Redesigning a nanobody against a hemipteran RGS domain-containing protein

The starting design is a nanobody modeled against an RGS domain-containing protein from Hemiptera. Complexes and binding outcomes alike are computed predictions, not measurements.

Target sequence: MSCIPCVVEGDGCSIPLEDFDRWTDNLHHVIESRDGRRYFREFLTSRFLEESAAALEFWERAELMLRTPHQGHSKGHGRTASVQSMRLHKEAKDLVEMAEDKMNFDLAQMRCLYEAIQSGREDKIRTTFQEAMQSACELLNDDYQLFRQHLLRQRRLLHEKR

Starting nanobody: QVQLQESGGGLVQPGGSLRLSCAASGSTSSFFNMGWYRQVPGKERELVATIIIPILRLFADSARGRFTISRGNAKNTVYLQMNNLKPEDTAVYYCWSESLDGEYDETWGQGTQVTVSS

This is the structural model for those sequences.
């Protein structure tokens, strides 16, 4: 696979023009892309935007947690199903701690997260974390616009006459 | 007000290497894009390379693959490593910076001569 001509160069291969266009279009294109998240995270950490870096980590870990399917929900309560449930509850608790310590969710979102964890119900945890992932995206929006502006500025420099 | 101090230019044979350095001083608390332009007499200044952070670098086609750009730990110094130099790289090299915290205010260095001659 060869690199497509790129506008902005990162570590290793330059950012392909298709990725550049997608990532400057909107935040969701960045977050849904593994490379987009890697570049955005490096930007956030290099700028010491710690709350946003935590929000991005929250989104990634929640997405992975929620991608793990329900197994044995109705009657298949074997040892494997119990281990998967325990891992989900542990990860959910760890994510709520991260949200409390490092992120800036509003009080309503934090309350929903605590209630979901205290309920012990997998379906409530999954629903609440889907909502929290949306809230995490909202927390990222301002710093995404800064990231986007820097990408666009680098492209403009390539074409400006001096 | 930011001020830029360049060093590292000189005379080199084709295929050789040079390392240019540029130190920024003054009001350096802002976030800056930094880099290098070059100019051959009678022509416009052309971009060589810029860097905001390690993953946000820009290279002109003529520099890609032969030159690298990096930034010191304090973010106030930028380096241009030029390898496999060609006579076509002969130019005055200017350090350049622009503020990213507002109106993209630019600062230019005084320039350093790079001459690649057989």
């Amino acid at each position: 696979m060869s690199c497509i001509p790129c506008v902005v160069e990162g570590d290793g291969c330059s950012i392909p023009l298709e990725d550049f266009d997608r990532w400057t279009d909107n935040l969701h294109h960045v977050i849904e892309s593994r490379d987009g998240r890697r570049y955005f995270r490096e930007f956030l950490t290099s700028r010491f935007l710690e709350e946003s870096a935590a929000a991005l980590e929250f989104w990634e870990r929640a997405e992975l947690m929620l991608r793990t399917p329900h197994q044995g929900h109705s009657k298949g309560h074997g040892r494997t199903a119990s281990v998967q449930s325990m891992r989900l509850h542990k990860e959910a608790k760890d994510l709520v701690e991260m949200a409390e310590d490092k992120m800036n969710f509003d009080l309503a979102q934090m309350r929903c997260l605590y209630e979901a964890i205290q309920s012990g119900r997998e379906d409530k945890i999954r629903t609440t974390f889907q909502e929290a992932m949306q809230s995490a995206c909202e927390l990222l929006n301002d710093d995404y616009q800064l990231f986007r502006q820097h990408l666009l500025r680098q492209r403009r420099l390539l074409h400006e006459k001096r | 007000q930011v001020q830029l101090q360049e060093s590292g230019g000189g005379l080199v044979q084709p295929g050789g290497s040079l390392r240019l350095s540029c130190a920024a001083s003054g009001s350096t608390s802002s976030f800056f894009n930094m880099g290098w332009y070059r100019q051959v007499p009678g022509k416009e200044r052309e971009l060589v390379a810029t860097i905001i952070i390690p993953i946000l670098r820009l290279f002109a086609d003529s520099a890609r693959g032969r030159f690298t750009i990096s930034r010191g730990n304090a973010k106030n110094t930028v380096y241009l490593q030029m390898n496999n130099l060609k006579p076509e790289d002969t130019a005055v090299y200017y350090c350049w910076s622009e503020s990213l915290d507002g109106e993209y205010d630019e600062t230019w260095g005084q320039g350093t001569q790079v001459t690649v001659s057989s």

Numbering runs sequentially along each chain rather than by an antibody scheme. The nanobody's CDR2 loop spans two helical stretches of the target, around F43 and Q154, and reaches the loop near target E9. CDR1 lies against target R47 and H150, CDR3 meets target H150, R153, L157 and R162, and framework residues also touch the target's tail. Each variant alters the working design, the best so far, and every replacement is in the nanobody.

1. L56K and Y104M replace a CDR2 leucine that touches target V8 and hydrogen-bonds through its backbone to target Q154, and a CDR3 tyrosine resting on target R153. The calculation strongly disfavors the pair and finds no reliable pose. Putting charge in place of a nonpolar contact may be costly, but so may losing the ring. The starting design stays.

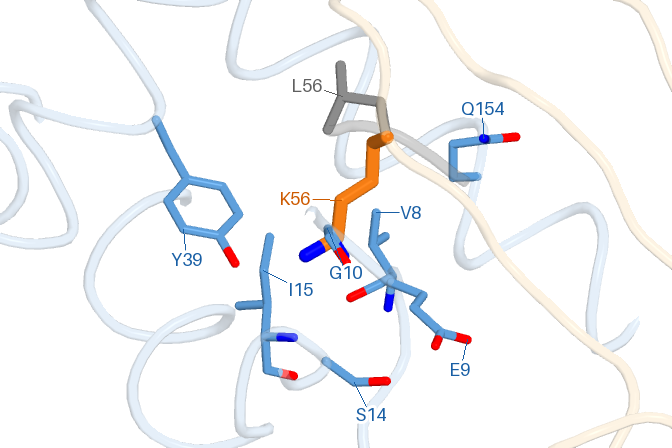
L56K, overlaid on the earlier pose near target V8, I15, Y39 and Q154, with the old side chain gray, the new one orange and target residues blue. Each close-up shows one of several predicted models, with close polar atoms joined by dashes; the text counts only contacts that most of the models share.

2. L58T and W96I alter two hydrophobic residues that share target L157, with CDR2's L58 also reaching target Q154 and L158. The change is predicted to be very harmful, and no convincing complex forms. Both new side chains are smaller, so they probably leave the target's leucines poorly covered.

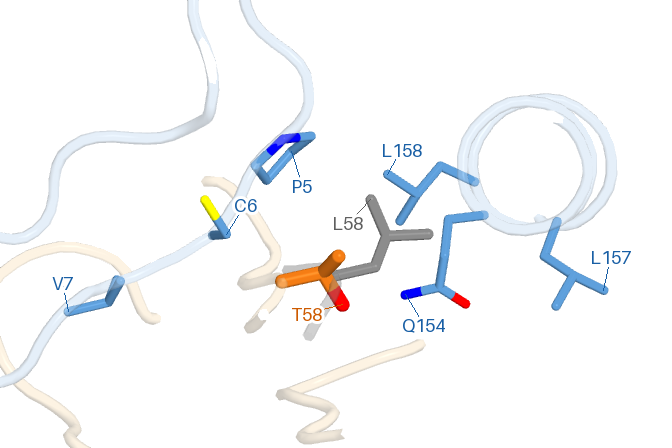
L58T near target Q154, L157 and L158.

3. I55Y and R57Y put tyrosines into CDR2, where I55 contacts target D11, Y39 and E42, and R57 holds target E9 and G10. This variant is disfavored and dropped. Y55 reaches target E42, F43, F147 and H150, hydrogen-bonding to the histidine, while Y57 only grazes target S14. Nanobody I53 loses target F43 and S46, and T50 loses its bond to target Q154. The new ring may gain its place at its neighbors' expense.

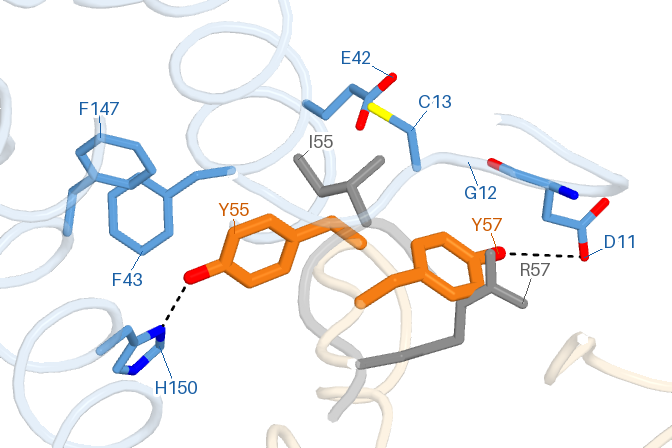
I55Y and R57Y near target D11, G12, E42, F43, F147 and H150.

4. I52S shrinks an isoleucine lying against target H150 and Q154, while R57Y again replaces the arginine at target E9 and G10. The combination is predicted to be harmful, and its pose is uncertain. Serine offers little nonpolar surface, a plausible cost, although R57Y has now appeared in both this setback and the previous one.

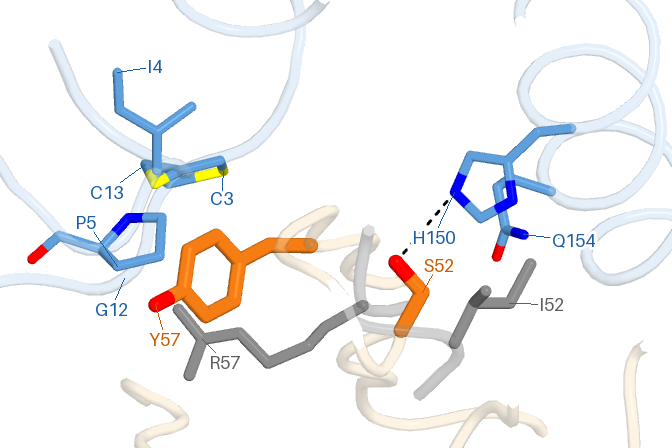
R57Y and I52S near target G12, C13, H150 and Q154.

5. I53F and I55T change the isoleucine on target F43 and S46 and the one on target D11, Y39 and E42. The calculation favors the pair, which enters the working design. The pose shifts: F53 nestles among target F43, F147, H150 and L151, and T55 hydrogen-bonds to target E42. Framework E46 gains a salt bridge to target K161, while nanobody N33 and L56 lose bonds to target Q154. An aromatic ring in an aromatic pocket and a hydroxyl beside a carboxylate are both good matches, and either could explain the gain.

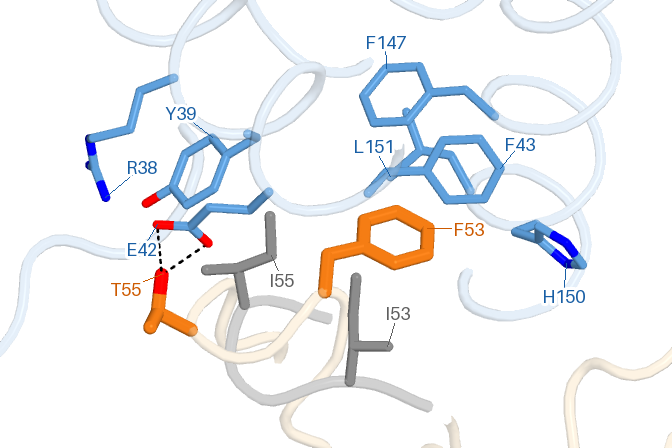
I53F and I55T among target E42, F43, F147, H150 and L151.

6. I52L and P54E replace CDR2 residues touching target Q154 and E42, respectively. Together they are predicted to be helpful, and both are carried forward. L52 adds contact with target L151, and E54 bonds to target E42 through its backbone. Nanobody T55 gains a bond to target R38, and L56 meets target L151 as F53 leaves it. Better packing and a backbone freed from proline may outweigh placing two glutamates close together.

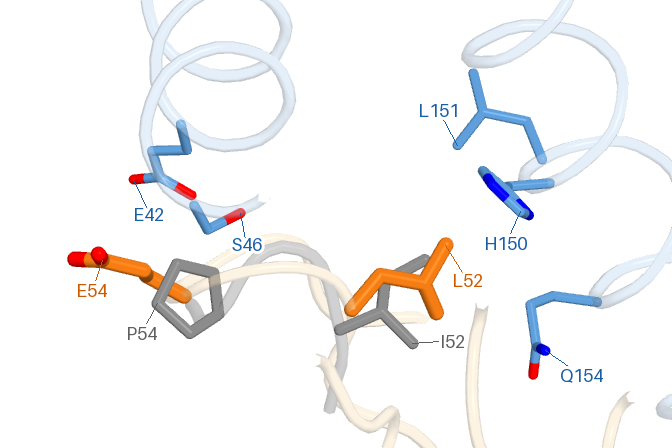
I52L and P54E near target E42, L151 and Q154.

7. R57H replaces an arginine that now follows the target loop through D11, G12, S14 and I15, and W96Y replaces the tryptophan on target L157. The calculation disfavors this variant. H57 keeps only target G12, Y96 merely brushes target Q154, and nanobody L56 and L58 lose target L151 and I15, respectively. The lost loop bonds and the thinner hydrophobic contact are both possible causes.

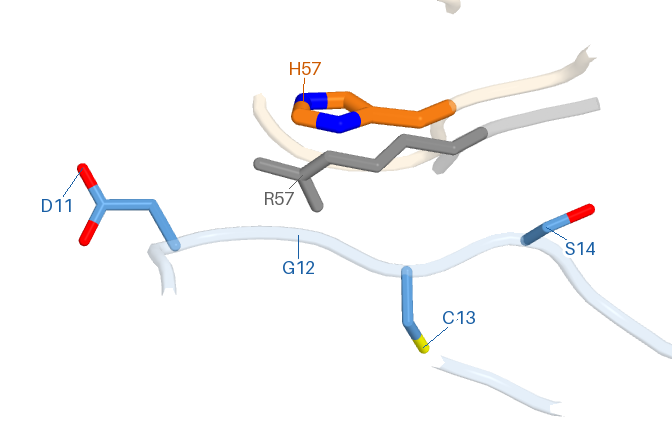
R57H beside target D11, G12, C13 and S14.

8. N33P changes a CDR1 residue that scarcely reaches target Q154, and R57Q changes the same loop-binding arginine. The pair is predicted to be harmless, though without benefit, so it is not adopted. P33 remains marginal, while Q57 touches target C13 and keeps the backbone bond to target S14. Nanobody F31 loses target S46 and R47, but L100 gains contacts with target F43 and H150. Arginine therefore seems dispensable at 57, at least in this pairing.

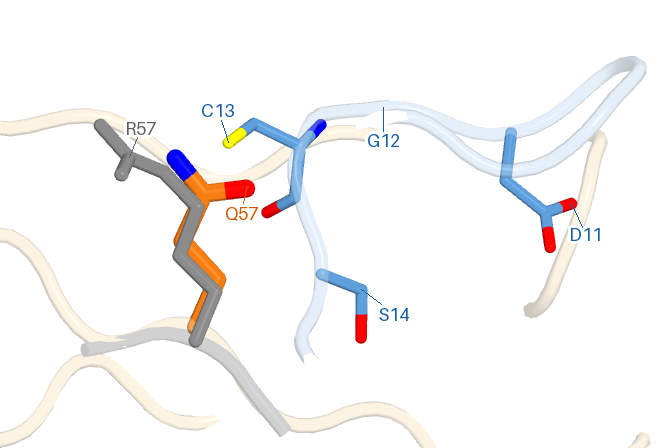
R57Q beside target D11, G12, C13 and S14.

9. L52R and L58Y replace one leucine on target L151 and Q154 and another on target I15, F20, Q154 and L158. The predicted harm is large, with no dependable pose. These largely nonpolar surroundings probably cannot accommodate a charge, a bulkier ring, or both.

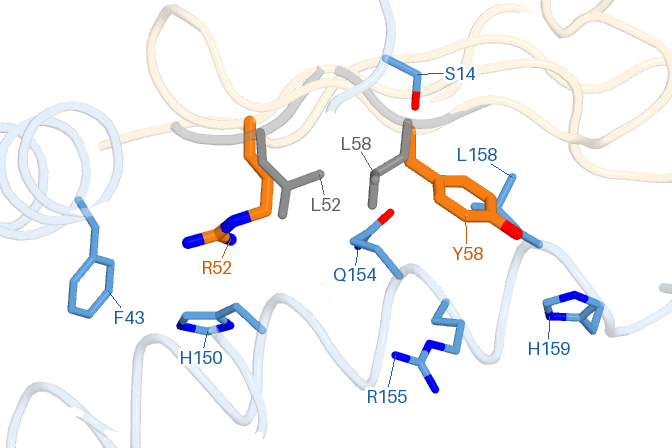
L58Y and L52R, overlaid on the earlier pose near target H150, Q154 and L158.

10. T50R alters the CDR2 threonine that hydrogen-bonds to target Q154, and F53N alters the ring among target E42, F43, F147 and H150. Strongly disfavored by the calculation, the variant has no settled placement. Asparagine would likely underfill the aromatic pocket, and arginine may be too long for the threonine's place.

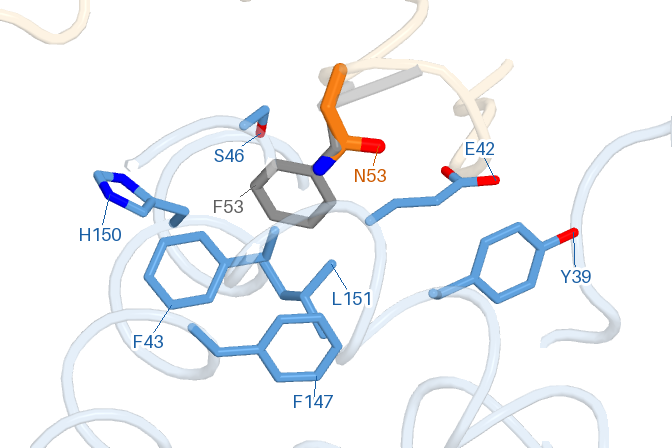
F53N, overlaid on the earlier pose near target E42, F43, F147 and H150.

11. N33T changes the asparagine at the edge of target Q154, and L52I restores isoleucine where leucine meets target L151 and Q154. The calculation is essentially indifferent, and the working design stands. T33 hardly engages the target, while I52 keeps target Q154 and trades L151 for F20. Either branched hydrophobe apparently serves at 52.

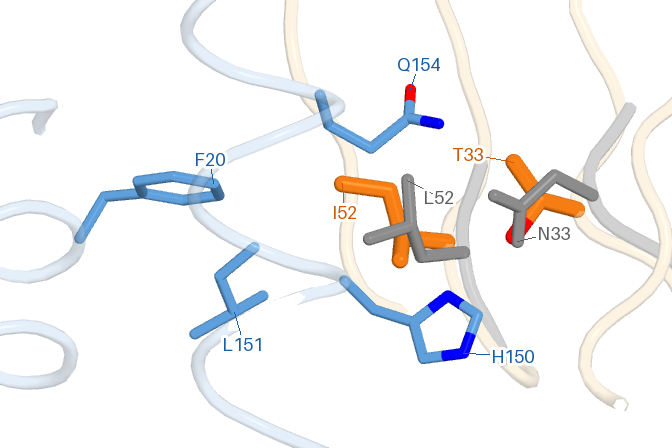
L52I and N33T near target F20, H150, L151 and Q154.

12. F53H replaces the ring in the pocket by target F43 and F147, while L100I changes a CDR3 leucine that touches target H150 and bonds through its backbone to target R47. This is predicted to be very harmful. In a shifted pose, H53 touches only target E42 and S46, and the nanobody's salt bridge to target K161 disappears. Since I100 keeps the leucine's contacts, suspicion falls on histidine being too polar for the pocket, although it is not tested alone.

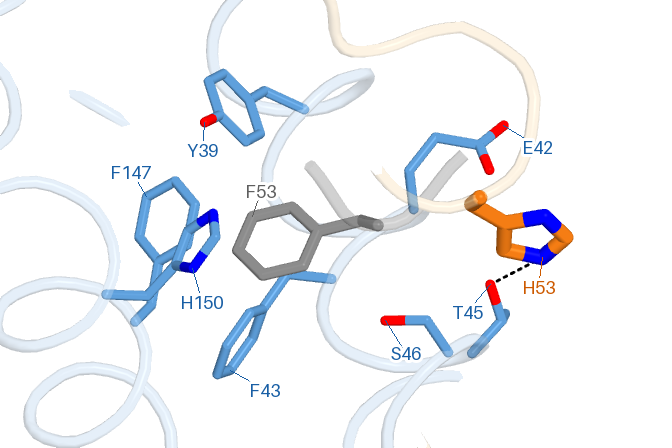
F53H near target E42, F43, S46, F147 and H150.

13. N33L changes the residue just within reach of target Q154, and Y104R replaces a tyrosine that rests on target H150 and R153 and hydrogen-bonds to the former. The variant is disfavored. L33 gains target R153, Q154 and L157, but R104 finds no lasting partner, and the shifted pose loses the salt bridge to target K161 and part of the loop contact. Target R153 may repel the arginine, or the leucine may push the nanobody out of position.

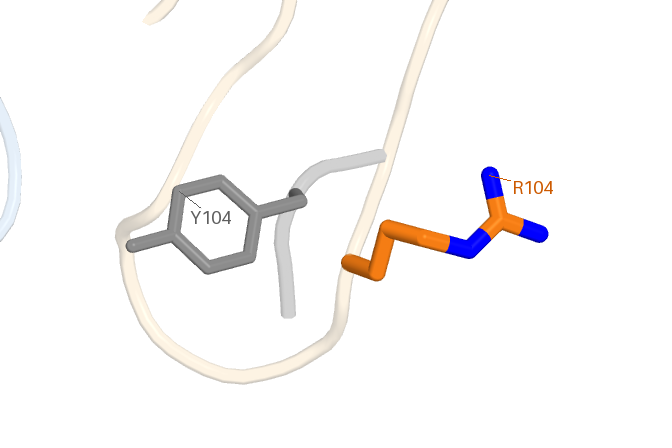
Y104R, with the old nanobody overlaid on the new pose and no target residue close enough to draw.

14. N33R and T50F enlarge two residues beside target Q154, the first barely in contact and the second hydrogen-bonded to it. The calculation heavily disfavors them and yields no trustworthy complex. Crowding is a likely reason, and phenylalanine also cannot supply the threonine's hydrogen bond.

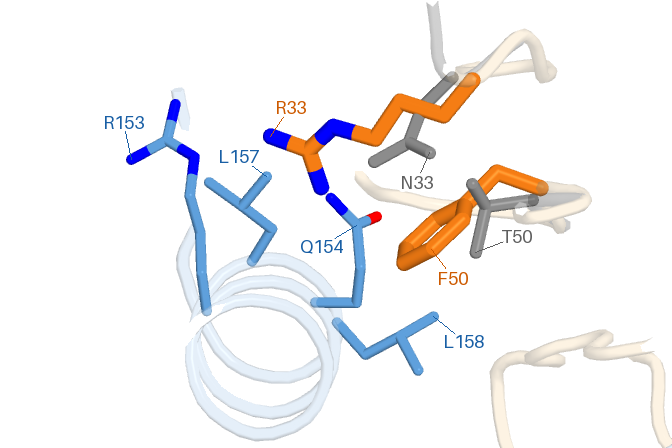
N33R and T50F, overlaid on the earlier pose near target R153, Q154, L157 and L158.

15. L56Y replaces the leucine now seated among target I15, Y39 and L151, and L100E replaces the one by target R47 and H150. The pair is predicted to do severe harm, leaving the pose unresolved. Tyrosine may overfill the space at 56, while glutamate gives up a nonpolar contact at 100.

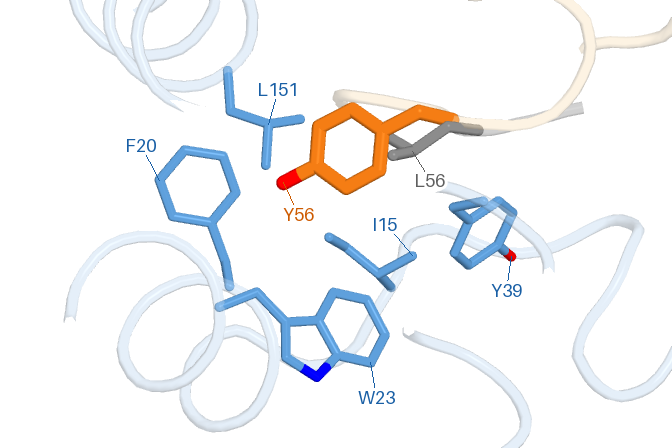
L56Y, overlaid on the earlier pose among target I15, F20, W23, Y39 and L151.

16. N33T returns at the fringe of target Q154, this time with F59I at a CDR2 residue touching target S14. These replacements are predicted to be harmless but no better, and neither is kept. Both new residues make the same contacts as the old ones, suggesting that position 59 needs no aromatic ring.

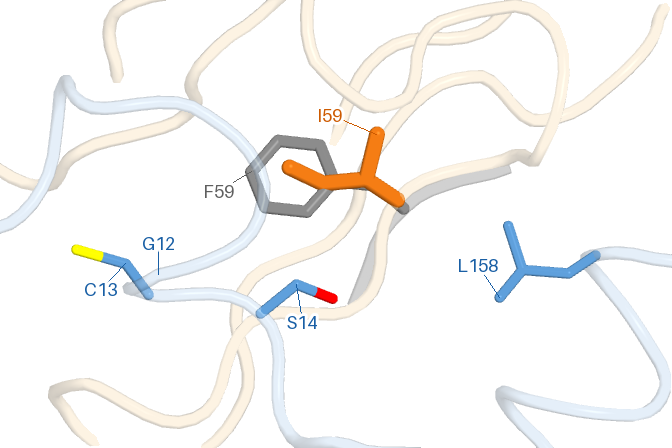
F59I near target G12, C13 and S14.

17. F31L trims the CDR1 ring on target S46 and R47, and G102H adds a side chain at a CDR3 position with no consistent target contact. The calculation favors the variant, and it becomes the working design. L31 keeps target S46, and H102 reaches target L146. Nanobody N33 and the L100 backbone gain bonds to target H150 as Y104 loses its own. The added contact and the rearrangement may both contribute, so neither replacement can take sole credit.

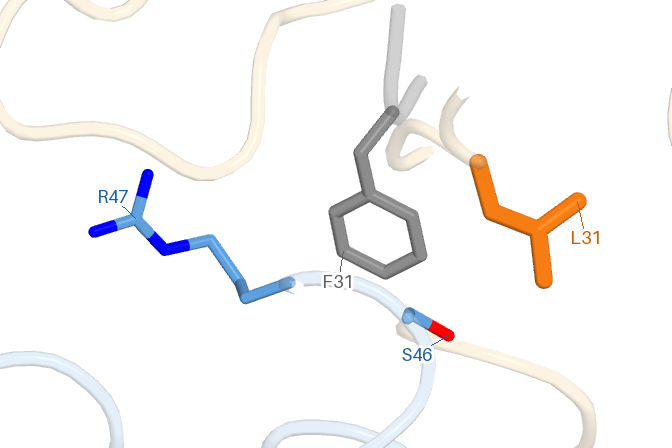
F31L beside target S46 and R47.

The best design overall carries F31L, I52L, I53F, P54E, I55T and G102H. It is predicted to bind far better than the start, with a confidently modeled interface.

Final nanobody: QVQLQESGGGLVQPGGSLRLSCAASGSTSSLFNMGWYRQVPGKERELVATILFETLRLFADSARGRFTISRGNAKNTVYLQMNNLKPEDTAVYYCWSESLDHEYDETWGQGTQVTVSS

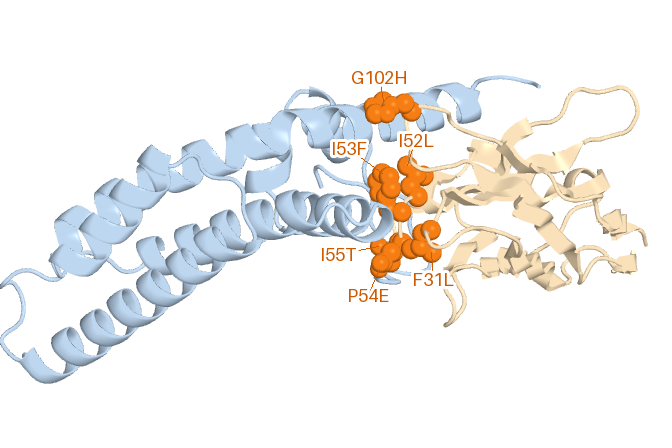
The final complex, with the target pale blue, the nanobody pale orange and side chains that differ from the start as orange spheres.

The predictions favor a hydrophobic CDR2 core with polar edges, though paired replacements make each preference an inference. Nanobody position 53 suits phenylalanine, set among target F43, F147 and H150. Leucine or isoleucine fits at 52, and leucines at 56 and 58 cover target I15, F20, Y39, L151 and L158, with tryptophan at 96 on target L157. Threonines at 50 and 55 bond to target Q154 and to target R38 and E42, while arginine or glutamine at 57 follows the target loop.

Around this core, the favored design has leucine at 31, histidine at 102 against target L146, and tyrosine at 104 on target H150 and R153. Its glutamates at 46, 98 and 106 answer the positive charges of target K161, R153 and R162. Position 59 tolerates isoleucine, and 33 tolerates small residues. The calculations argue against bulky residues at 33 and 50, polar ones at 52 and 53, tyrosine at 57, and replacements that shrink, enlarge or charge the leucines at 56 and 58.